Designing a nanobody against a DUF2383 domain-containing protein

A helical surface that mixes charged side chains with aromatic and aliphatic ones poses a chemical problem: a binder has to cover the nonpolar groups while compensating any charges that it takes out of water. Here that surface belonged to a DUF2383 domain-containing protein from Geobacteraceae, and the binder was a nanobody. All structures and binding effects below, however plausible, were computed rather than measured.

Target sequence: MERTEMIDRLNDLIQLDVDAVEAYEQAIKHIGYKDIAKRFSEYQDDHRNHITNLTALVQQMGGTPTKPTPDLKGYLIEGFTALMSLTGAKQALEAMKGNEKVTNRKYQEAVAQPFPEEVMEVLRTNLSQEQWHLSYIDELLTISRREL

Starting nanobody: QVQLQESGGGLVQPGGSLRLSCAASGFRFILNFMYWVRQAPEKGLEWVSTILTGRSRKYYKDSVKGRFTVSRDNAKNTLYLQMNSLKPEDAAQYYCAKDEHSSSYPPSDIGGLDYRGQGTQVTVSS

This is the structural model for those sequences.
């Protein structure tokens, strides 16, 4: 894979994680349960770490990392729009499930690419975290309101 | 204050069965992934099983898959491990644990587990 293509792909992932940080910020505001909000804050920090680590890789390749500014027209626009319309915790969980499905798919596509092993280790770690984020949200959606 | 209390260990013959229990309090059990880990004499801590929060996904170390079944009763805040076809290599102190830092590692990565109980001893006679 050409270095320019690797940089472009990593910058797309940076933008994805930047958008995810903002989506978690909105979900935390509306979730209404302190312990779920705490867990979401930890997941938000995972996405911040993704940005930091991917930025370092782009810089090592001599590329210019994407600015850490949310892109409201990006991959997560539907989930973000849903978060801005929220009326309850279930709606926040459904929106974040949609967002984490997108992040999972994008990271799965990235680890299928012929990246160097140093890059691949970062991408596999990030994918593993995205899989756990989706698993947690998916499991919460199976819990009845009375149990919450 | 997080509290985990394991029970149900004991002495069994090879091929026997035991059911371990873990009573949990001091946190919202239903919102937490739960783990079984074990430690044999002079060995490090070893992951055995993980169960997610709902109705839900279960993960096992390869050497126990098909013999052990993890389950949870969220109404009773209790975690279980049904151990069948026990082997001498299963002898260990068994602990339940909760994931304090929900950084979504593979189920087998237990380096960050901060809360576990006193454990319960499983002994398999030769």
């Amino acid at each position: 894979m050409e270095r320019t293509e690797m940089i472009d792909r990593l910058n797309d992932l940076i933008q994805l994680d930047v958008d995810a940080v903002e989506a978690y910020e909105q979900a935390i505001k509306h979730i209404g349960y302190k312990d779920i909000a705490k867990r979401f804050s930890e997941y938000q920090d995972d996405h911040r770490n993704h940005i930091t680590n991917l930025t370092a890789l782009v810089q090592q390749m001599g590329g210019t990392p994407t600015k850490p500014t949310p892109d409201l027209k990006g991959y997560l626009i539907e989930g973000f729009t849903a978060l801005m319309s929220l009326t309850g915790a279930k709606q926040a969980l459904e929106a974040m499930k949609g967002n984490e499905k997108v992040t999972n798919r994008k990271y799965q596509e990235a680890v299928a690419q012929p990246f160097p092993e140093e890059v691949m280790e970062v991408l596999r770690t990030n994918l593993s975290q995205e899989q756990w984020h989706l698993s947690y949200i998916d499991e919460l959606l199976t819990i009845s309101r009375r149990e919450l | 204050q997080v509290q985990l209390q394991e029970s149900g260990g004991g002495l069994v013959q090879p091929g026997g069965s035991l059911r371990l229990s873990c009573a949990a309090s001091g946190f919202r059990f239903i919102l937490n992934f739960m783990y079984w880990v074990r430690q044999a004499p002079e060995k490090g801590l070893e992951w055995v099983s993980t169960i997610l929060t709902g109705r839900s996904r279960k993960y096992y170390k390869d050497s126990v898959k098909g013999r052990f079944t993890v389950s949870r009763d969220n109404a009773k805040n209790t975690l279980y491990l049904q151990m069948n076809s026990l082997k001498p290599e299963d002898a260990a102190q068994y602990y339940c644990a909760k994931d304090e830092h929900s950084s979504s590692y593979p189920p087998s990565d237990i380096g960050g587990l901060d809360y576990r109980g006193q454990g319960t001893q499983v002994t398999v006679s030769s």

Residues were numbered sequentially along each chain, without an antibody numbering scheme. Each step made changes to the template, meaning the best nanobody so far.

Step 1, Arg28Ile/Ile30Val, came out far behind the starting design in the prediction. In CDR1, Arg28 had formed a salt bridge with target Asp35, while Ile30 had rested against target Ile143 and Glu147. The changes removed a charge and shortened a nonpolar side chain, but the variant could not be placed reliably on the target, so the cause remained open. The starting design stayed the template.

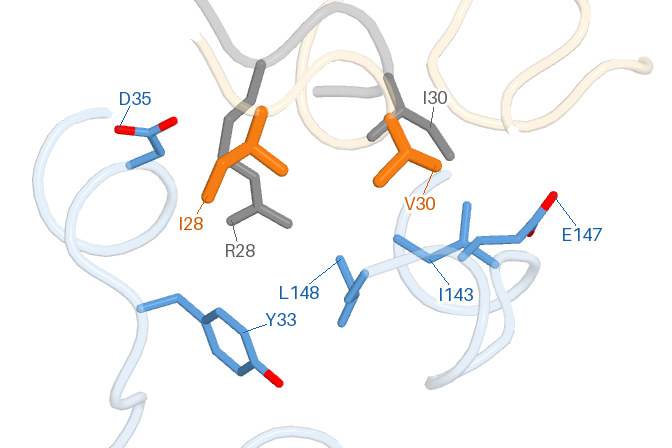
Arg28Ile/Ile30Val near target Asp35, Ile143 and Glu147, with old side chains in gray, new ones in orange and target residues in blue. Here and below, any dashes link polar atoms that lie close in one sampled model; the text goes by what most predictions agree on, which may be fewer bonds.

In step 2, Ile30Glu/Pro107Leu was expected to reduce affinity greatly. Glutamate put a negative charge where Ile30 had met target Ile143 and Glu147, plausibly a poor match for both. Leucine replaced a rigid CDR3 proline that had lain against target Trp132. No dependable binding arrangement emerged, and the pair was dropped.

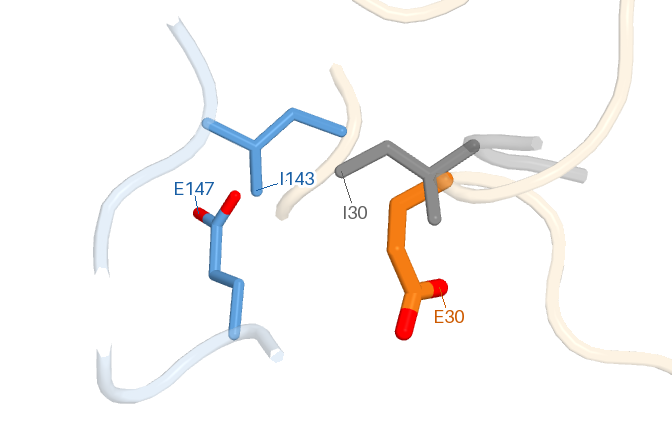
Ile30Glu beside target Ile143 and Glu147.

For step 3, Leu31Tyr/Ser56Thr/His101Gln, the predicted effect was negative. Leu31 had contacted target Asp35 and Ile36, whereas Ser56 and His101 had only grazed target Glu139 and Glu42, respectively. Tyrosine's hydroxyl may have been hard to accommodate at position 31, but the modelled complex was too uncertain to single out any change. The template stood.

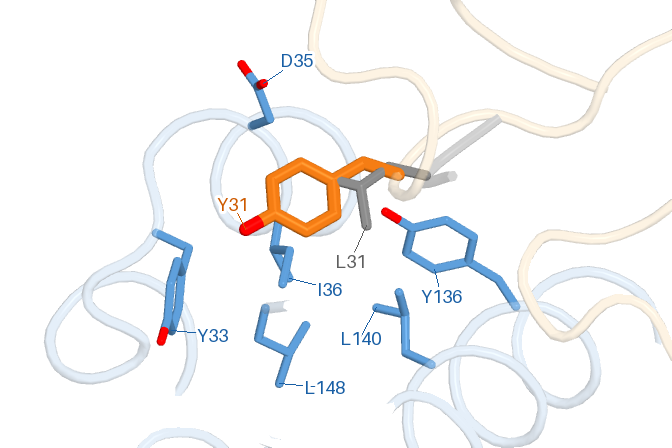
Leu31Tyr among target Tyr33, Asp35, Ile36 and Tyr136.

Step 4, Leu31Phe/Thr53Pro, came out ahead in the prediction. Phe31 kept leucine's contacts, also reached target Tyr33, Ile143 and Leu148, and made a backbone hydrogen bond to target Tyr136. In CDR2, where Thr53 had only brushed the surface, Pro53 settled against target Tyr136 and Leu140. Both rings probably filled this largely nonpolar area more fully, though their contributions could not be separated. Binder Arg55 gained a backbone hydrogen bond to target Glu139, while binder Arg28 lost its salt bridge. This variant became the template.

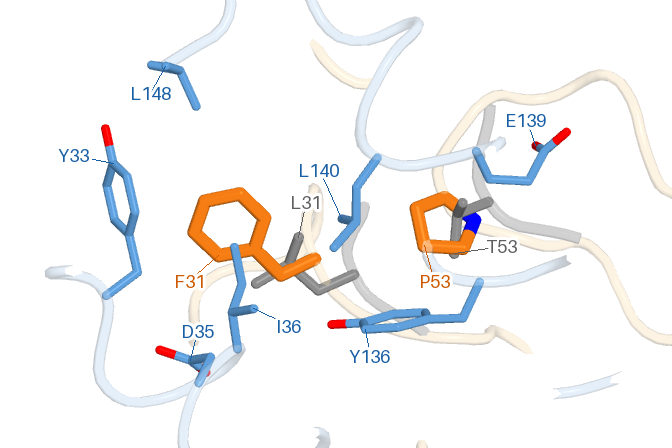
Leu31Phe/Thr53Pro with target Tyr33, Ile36, Tyr136, Leu140 and Leu148.

Arg28Thr/Ser102Ala, step 5, left predicted affinity about the same. Thr28 scarcely reached target Asp35, and binder Ile30 lost contact with target Glu147. Meanwhile Ala102 sat closer to target Arg39 and Glu42 than serine had, with a backbone hydrogen bond to the latter. Small gains and losses may have cancelled, and neither change was kept.

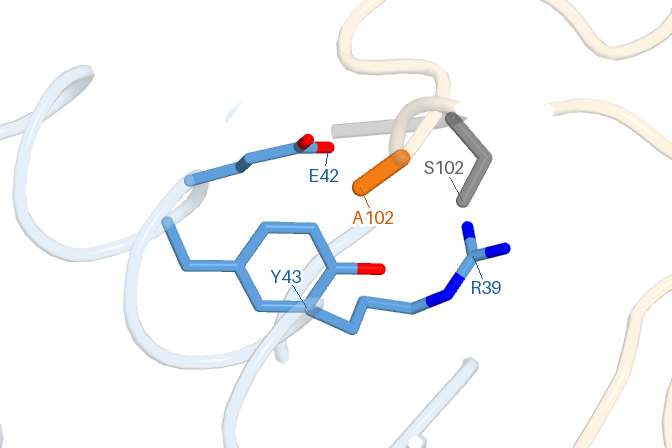
Ser102Ala near target Arg39, Glu42 and Tyr43.

The predicted effect of step 6, Pro53Lys/Tyr59Glu, was strongly negative. Pro53 had lain against target Tyr136 and Leu140, and Tyr59 against target Trp132. Both rings gave way to flexible, charged side chains, which would probably be costly to bury against such partners. The variant had no trustworthy placement and was discarded.

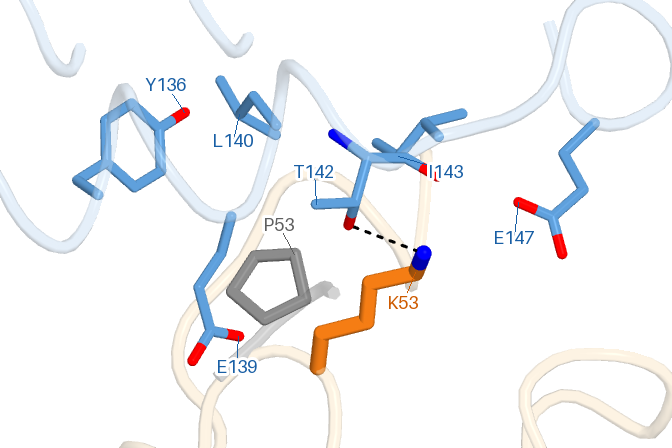
Pro53Lys with target Tyr136, Glu139, Leu140 and Ile143.

Step 7, Phe31Met/Ser103Met/Pro106Tyr, came out behind in the prediction. Met31 reached target Leu140 but gave up the contacts with target Tyr33 and Ile143 and the backbone hydrogen bond to target Tyr136. Met103 found no steady partner, and Tyr106 merely skimmed target Trp132, as proline had. Gains elsewhere, including the return of binder Arg28's salt bridge, apparently did not compensate. The template was retained.

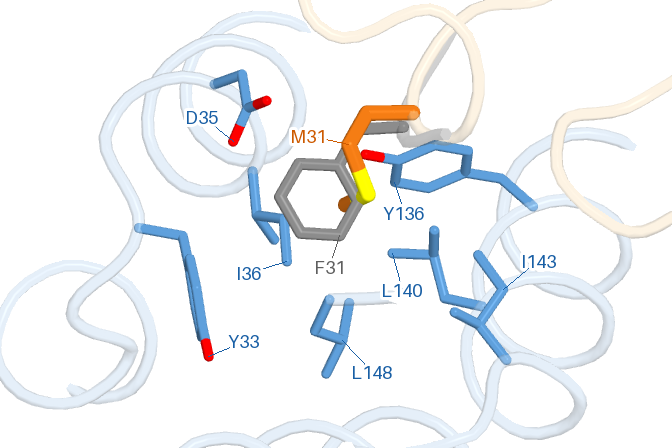
Phe31Met among target Tyr33, Ile36, Tyr136, Leu140 and Ile143.

In step 8, Phe33Tyr/Ser102Arg/Ser104Leu was expected to enhance affinity. The binder's new Tyr33 still lay against target Trp132 and Tyr136, and added contact with target Arg39 and hydrogen bonds to target Tyr43 and Trp132. Arg102 formed salt bridges with target Glu42 and Asp46, an acidic pair suited to a long, positive side chain. Leu104 lost serine's hydrogen bond to target Asp46 and only brushed target Trp132. The new polar contacts may together have outweighed that loss, and all three changes entered the template.

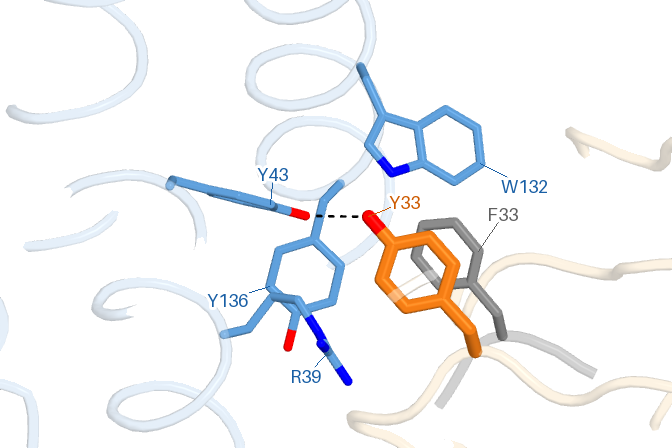
Phe33Tyr with target Arg39, Tyr43, Trp132 and Tyr136.

Step 9, Phe31Leu/Tyr33Phe, fell far behind the template in the prediction. These starting residues touched the same target side chains as the ones they replaced. However, position 31 lost its backbone hydrogen bond to target Tyr136, position 33 lost its hydrogen bonds, and binder Arg57 lost a salt bridge with target Asp138. The fit may therefore have loosened beyond CDR1, though neither reversion was tested alone. Both were rejected.

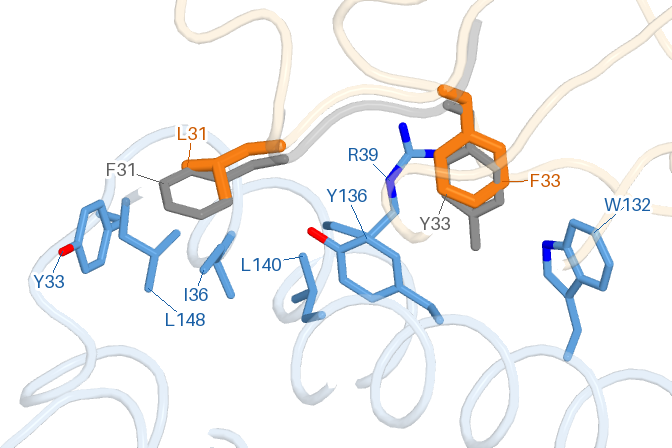
Phe31Leu/Tyr33Phe near target Ile36, Arg39, Trp132 and Tyr136.

With Pro53Tyr/Arg57Thr, step 10, affinity was expected to drop sharply. Arg57 had hydrogen-bonded to target Ser135, paired with target Asp138 and lain along target Glu139, and threonine offered neither its reach nor its charge. Tyrosine may also have been too large for proline's place beside target Tyr136 and Leu140. No reliable complex was available to check either idea, and the template was unchanged.

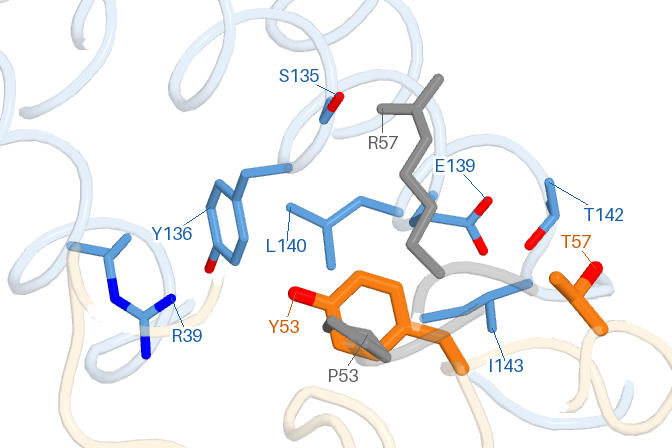
Pro53Tyr/Arg57Thr with target Ser135, Tyr136, Glu139 and Leu140.

Step 11, Leu52Tyr/Arg57Gln, had a negative predicted effect. Tyr52 kept leucine's contacts with target Trp132 and Glu139 but not with target Ser135. Gln57 hydrogen-bonded to target Glu139, yet lost arginine's bonds to target Ser135 and Asp138. Binder Tyr33 and Gly54 also lost hydrogen bonds, to target Tyr43 and Glu139 respectively, suggesting that the added bulk or the missing charge had shifted the loops. The variant was set aside.

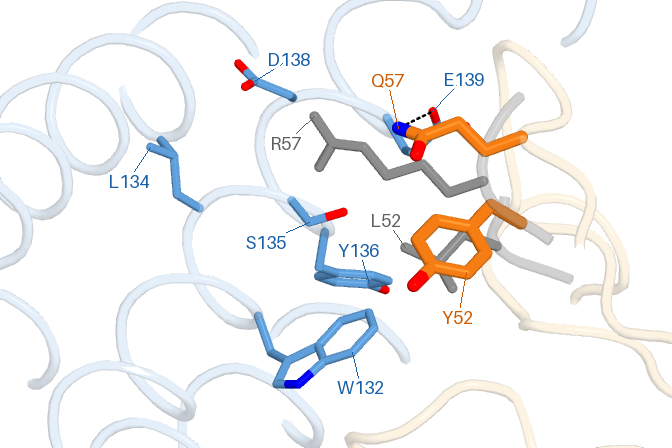
Leu52Tyr/Arg57Gln beside target Trp132, Ser135, Asp138 and Glu139.

Gly54Asp/Asp99Trp, in step 12, came out far behind in the prediction. Gly54 had made a backbone hydrogen bond to target Glu139, so aspartate probably brought both crowding and repulsion to an acidic patch. Asp99, although close to the like charge of target Glu42, had formed a salt bridge with target Arg39 that tryptophan could not make. The variant's own contacts could not be established, and it was not carried forward.

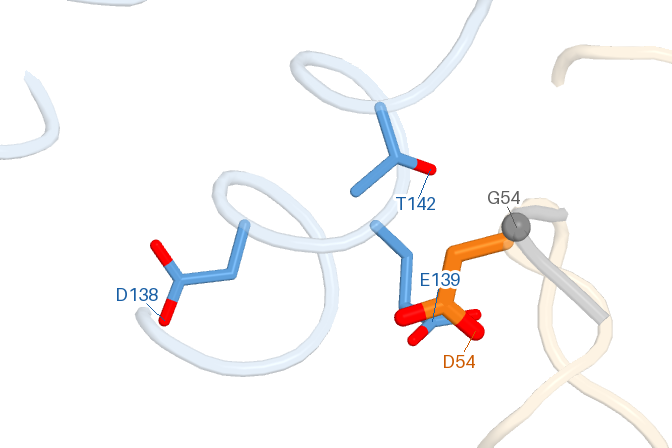
Gly54Asp, laid onto the earlier design's pose, near target Asp138, Glu139 and Thr142.

The predicted effect of step 13, Arg55Phe/Ser56Arg/Glu100Leu, was roughly neutral. Phe55 kept the backbone hydrogen bond to target Glu139 but lost a salt bridge with target Glu147. Arg56 traded serine's side-chain hydrogen bond to target Glu139 for contact with target Thr142, and Leu100 had no lasting partner. Binder Arg28 and Asp99 gained salt bridges with target Glu147 and Lys38, respectively, while binder Arg102 lost its bridge to target Asp46. The rearranged charge pairs seemed to balance, and the template stayed.

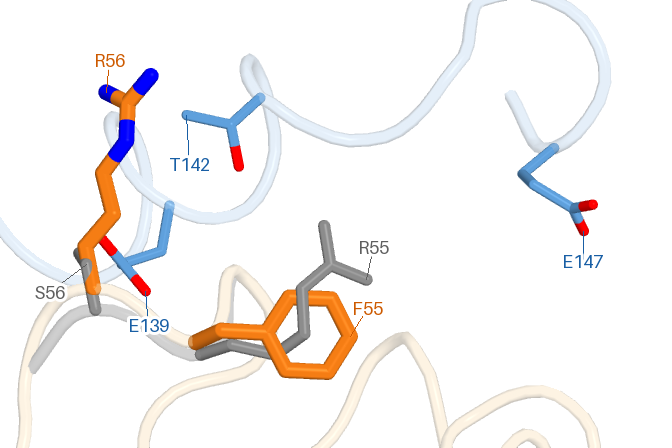
Arg55Phe/Ser56Arg with target Glu139, Thr142 and Glu147.

Step 14, Tyr33Pro/Ser56Arg, was expected to enhance affinity. Pro33 lost tyrosine's hydrogen bonds yet still fitted against target Arg39, Trp132 and Tyr136, suggesting that those bonds were dispensable in this setting. Arg56 again touched target Thr142 and this time formed salt bridges with target Asp138 and Glu139. Binder Asn32 switched its hydrogen bond from target Asp35 to target Arg39, and binder Leu104 gained a backbone hydrogen bond to target Gln129, while binder Ser103 let go of target Arg39 and Glu42. Since Ser56Arg had also appeared in the neutral step 13, any benefit from it could not be separated from its companions. Both changes joined the template.

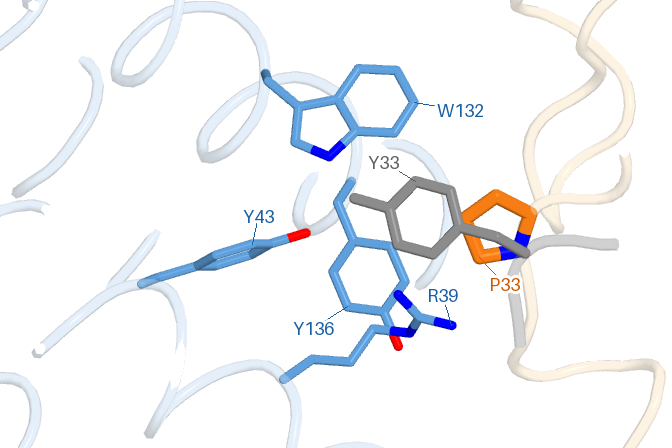
Tyr33Pro among target Arg39, Tyr43, Trp132 and Tyr136.

Step 15, Arg102Ala/Leu104Ser, came out about level in the prediction. Ala102 lost the salt bridge with target Asp46 but stayed against target Glu42 and made a backbone hydrogen bond to it. Ser104 kept only a glancing contact with target Gln129. Binder Asp99 no longer sat close to target Glu42, and that relief of repulsion may have offset the losses. The changes were not adopted.

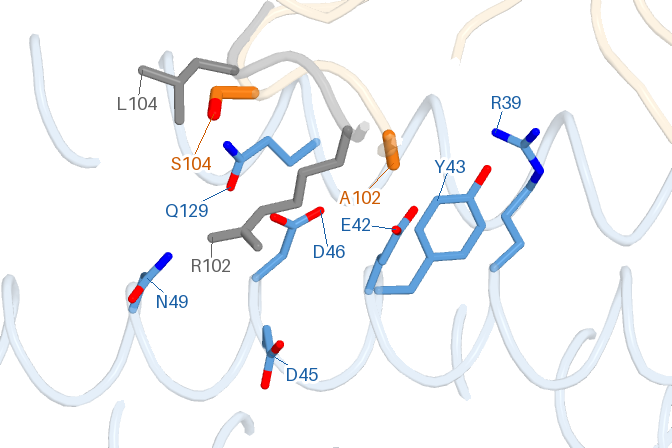
Arg102Ala/Leu104Ser near target Glu42, Asp46 and Gln129.

The best design overall was the template from step 14, which came out far ahead of the start in the prediction and had a confidently modelled interface. Relative to the start, it carried Leu31Phe/Phe33Pro/Thr53Pro/Ser56Arg/Ser102Arg/Ser104Leu.

Final nanobody: QVQLQESGGGLVQPGGSLRLSCAASGFRFIFNPMYWVRQAPEKGLEWVSTILPGRRRKYYKDSVKGRFTVSRDNAKNTLYLQMNSLKPEDAAQYYCAKDEHRSLYPPSDIGGLDYRGQGTQVTVSS

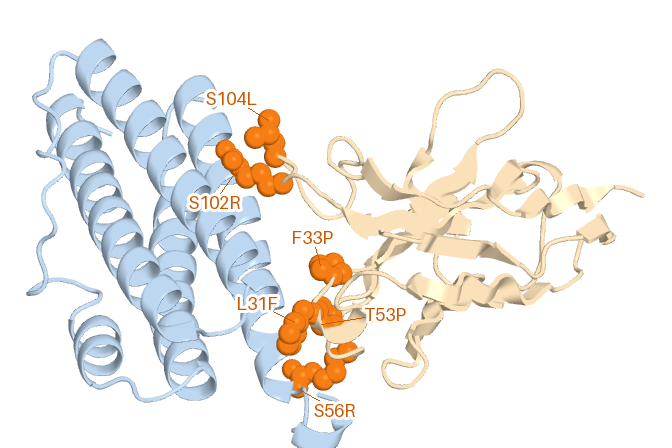
The whole final complex, with the target in pale blue, the binder in pale orange and the side chains that differ from the start as orange spheres.

For this target, the predictions favored a close nonpolar fit bordered by complementary charges. Binder Phe31 covered the patch around target Tyr33, Ile36 and Leu148, Ile30 lay on target Ile143, and compact Pro53 met target Tyr136 and Leu140. Binder Pro33, Leu52, Tyr59, Pro106 and Pro107 gathered around target Trp132. Facing target Asp138 and Glu139, the favored CDR2 had arginines at 56 and 57, glycine at 54 and a backbone placed for hydrogen bonding, while binder Asp99 paired with target Arg39. Binder positions 55, 100, 102 and 104 appeared more tolerant.

Because changes always came in groups, the things to avoid were inferred from combinations. The predictions disfavored variants that put charge at binder positions 30, 53 or 59, tyrosine at 52 or 53, or an acid at 54. They also went against those with leucine, methionine or tyrosine at 31, and those that exchanged Arg57 for a shorter, neutral side chain.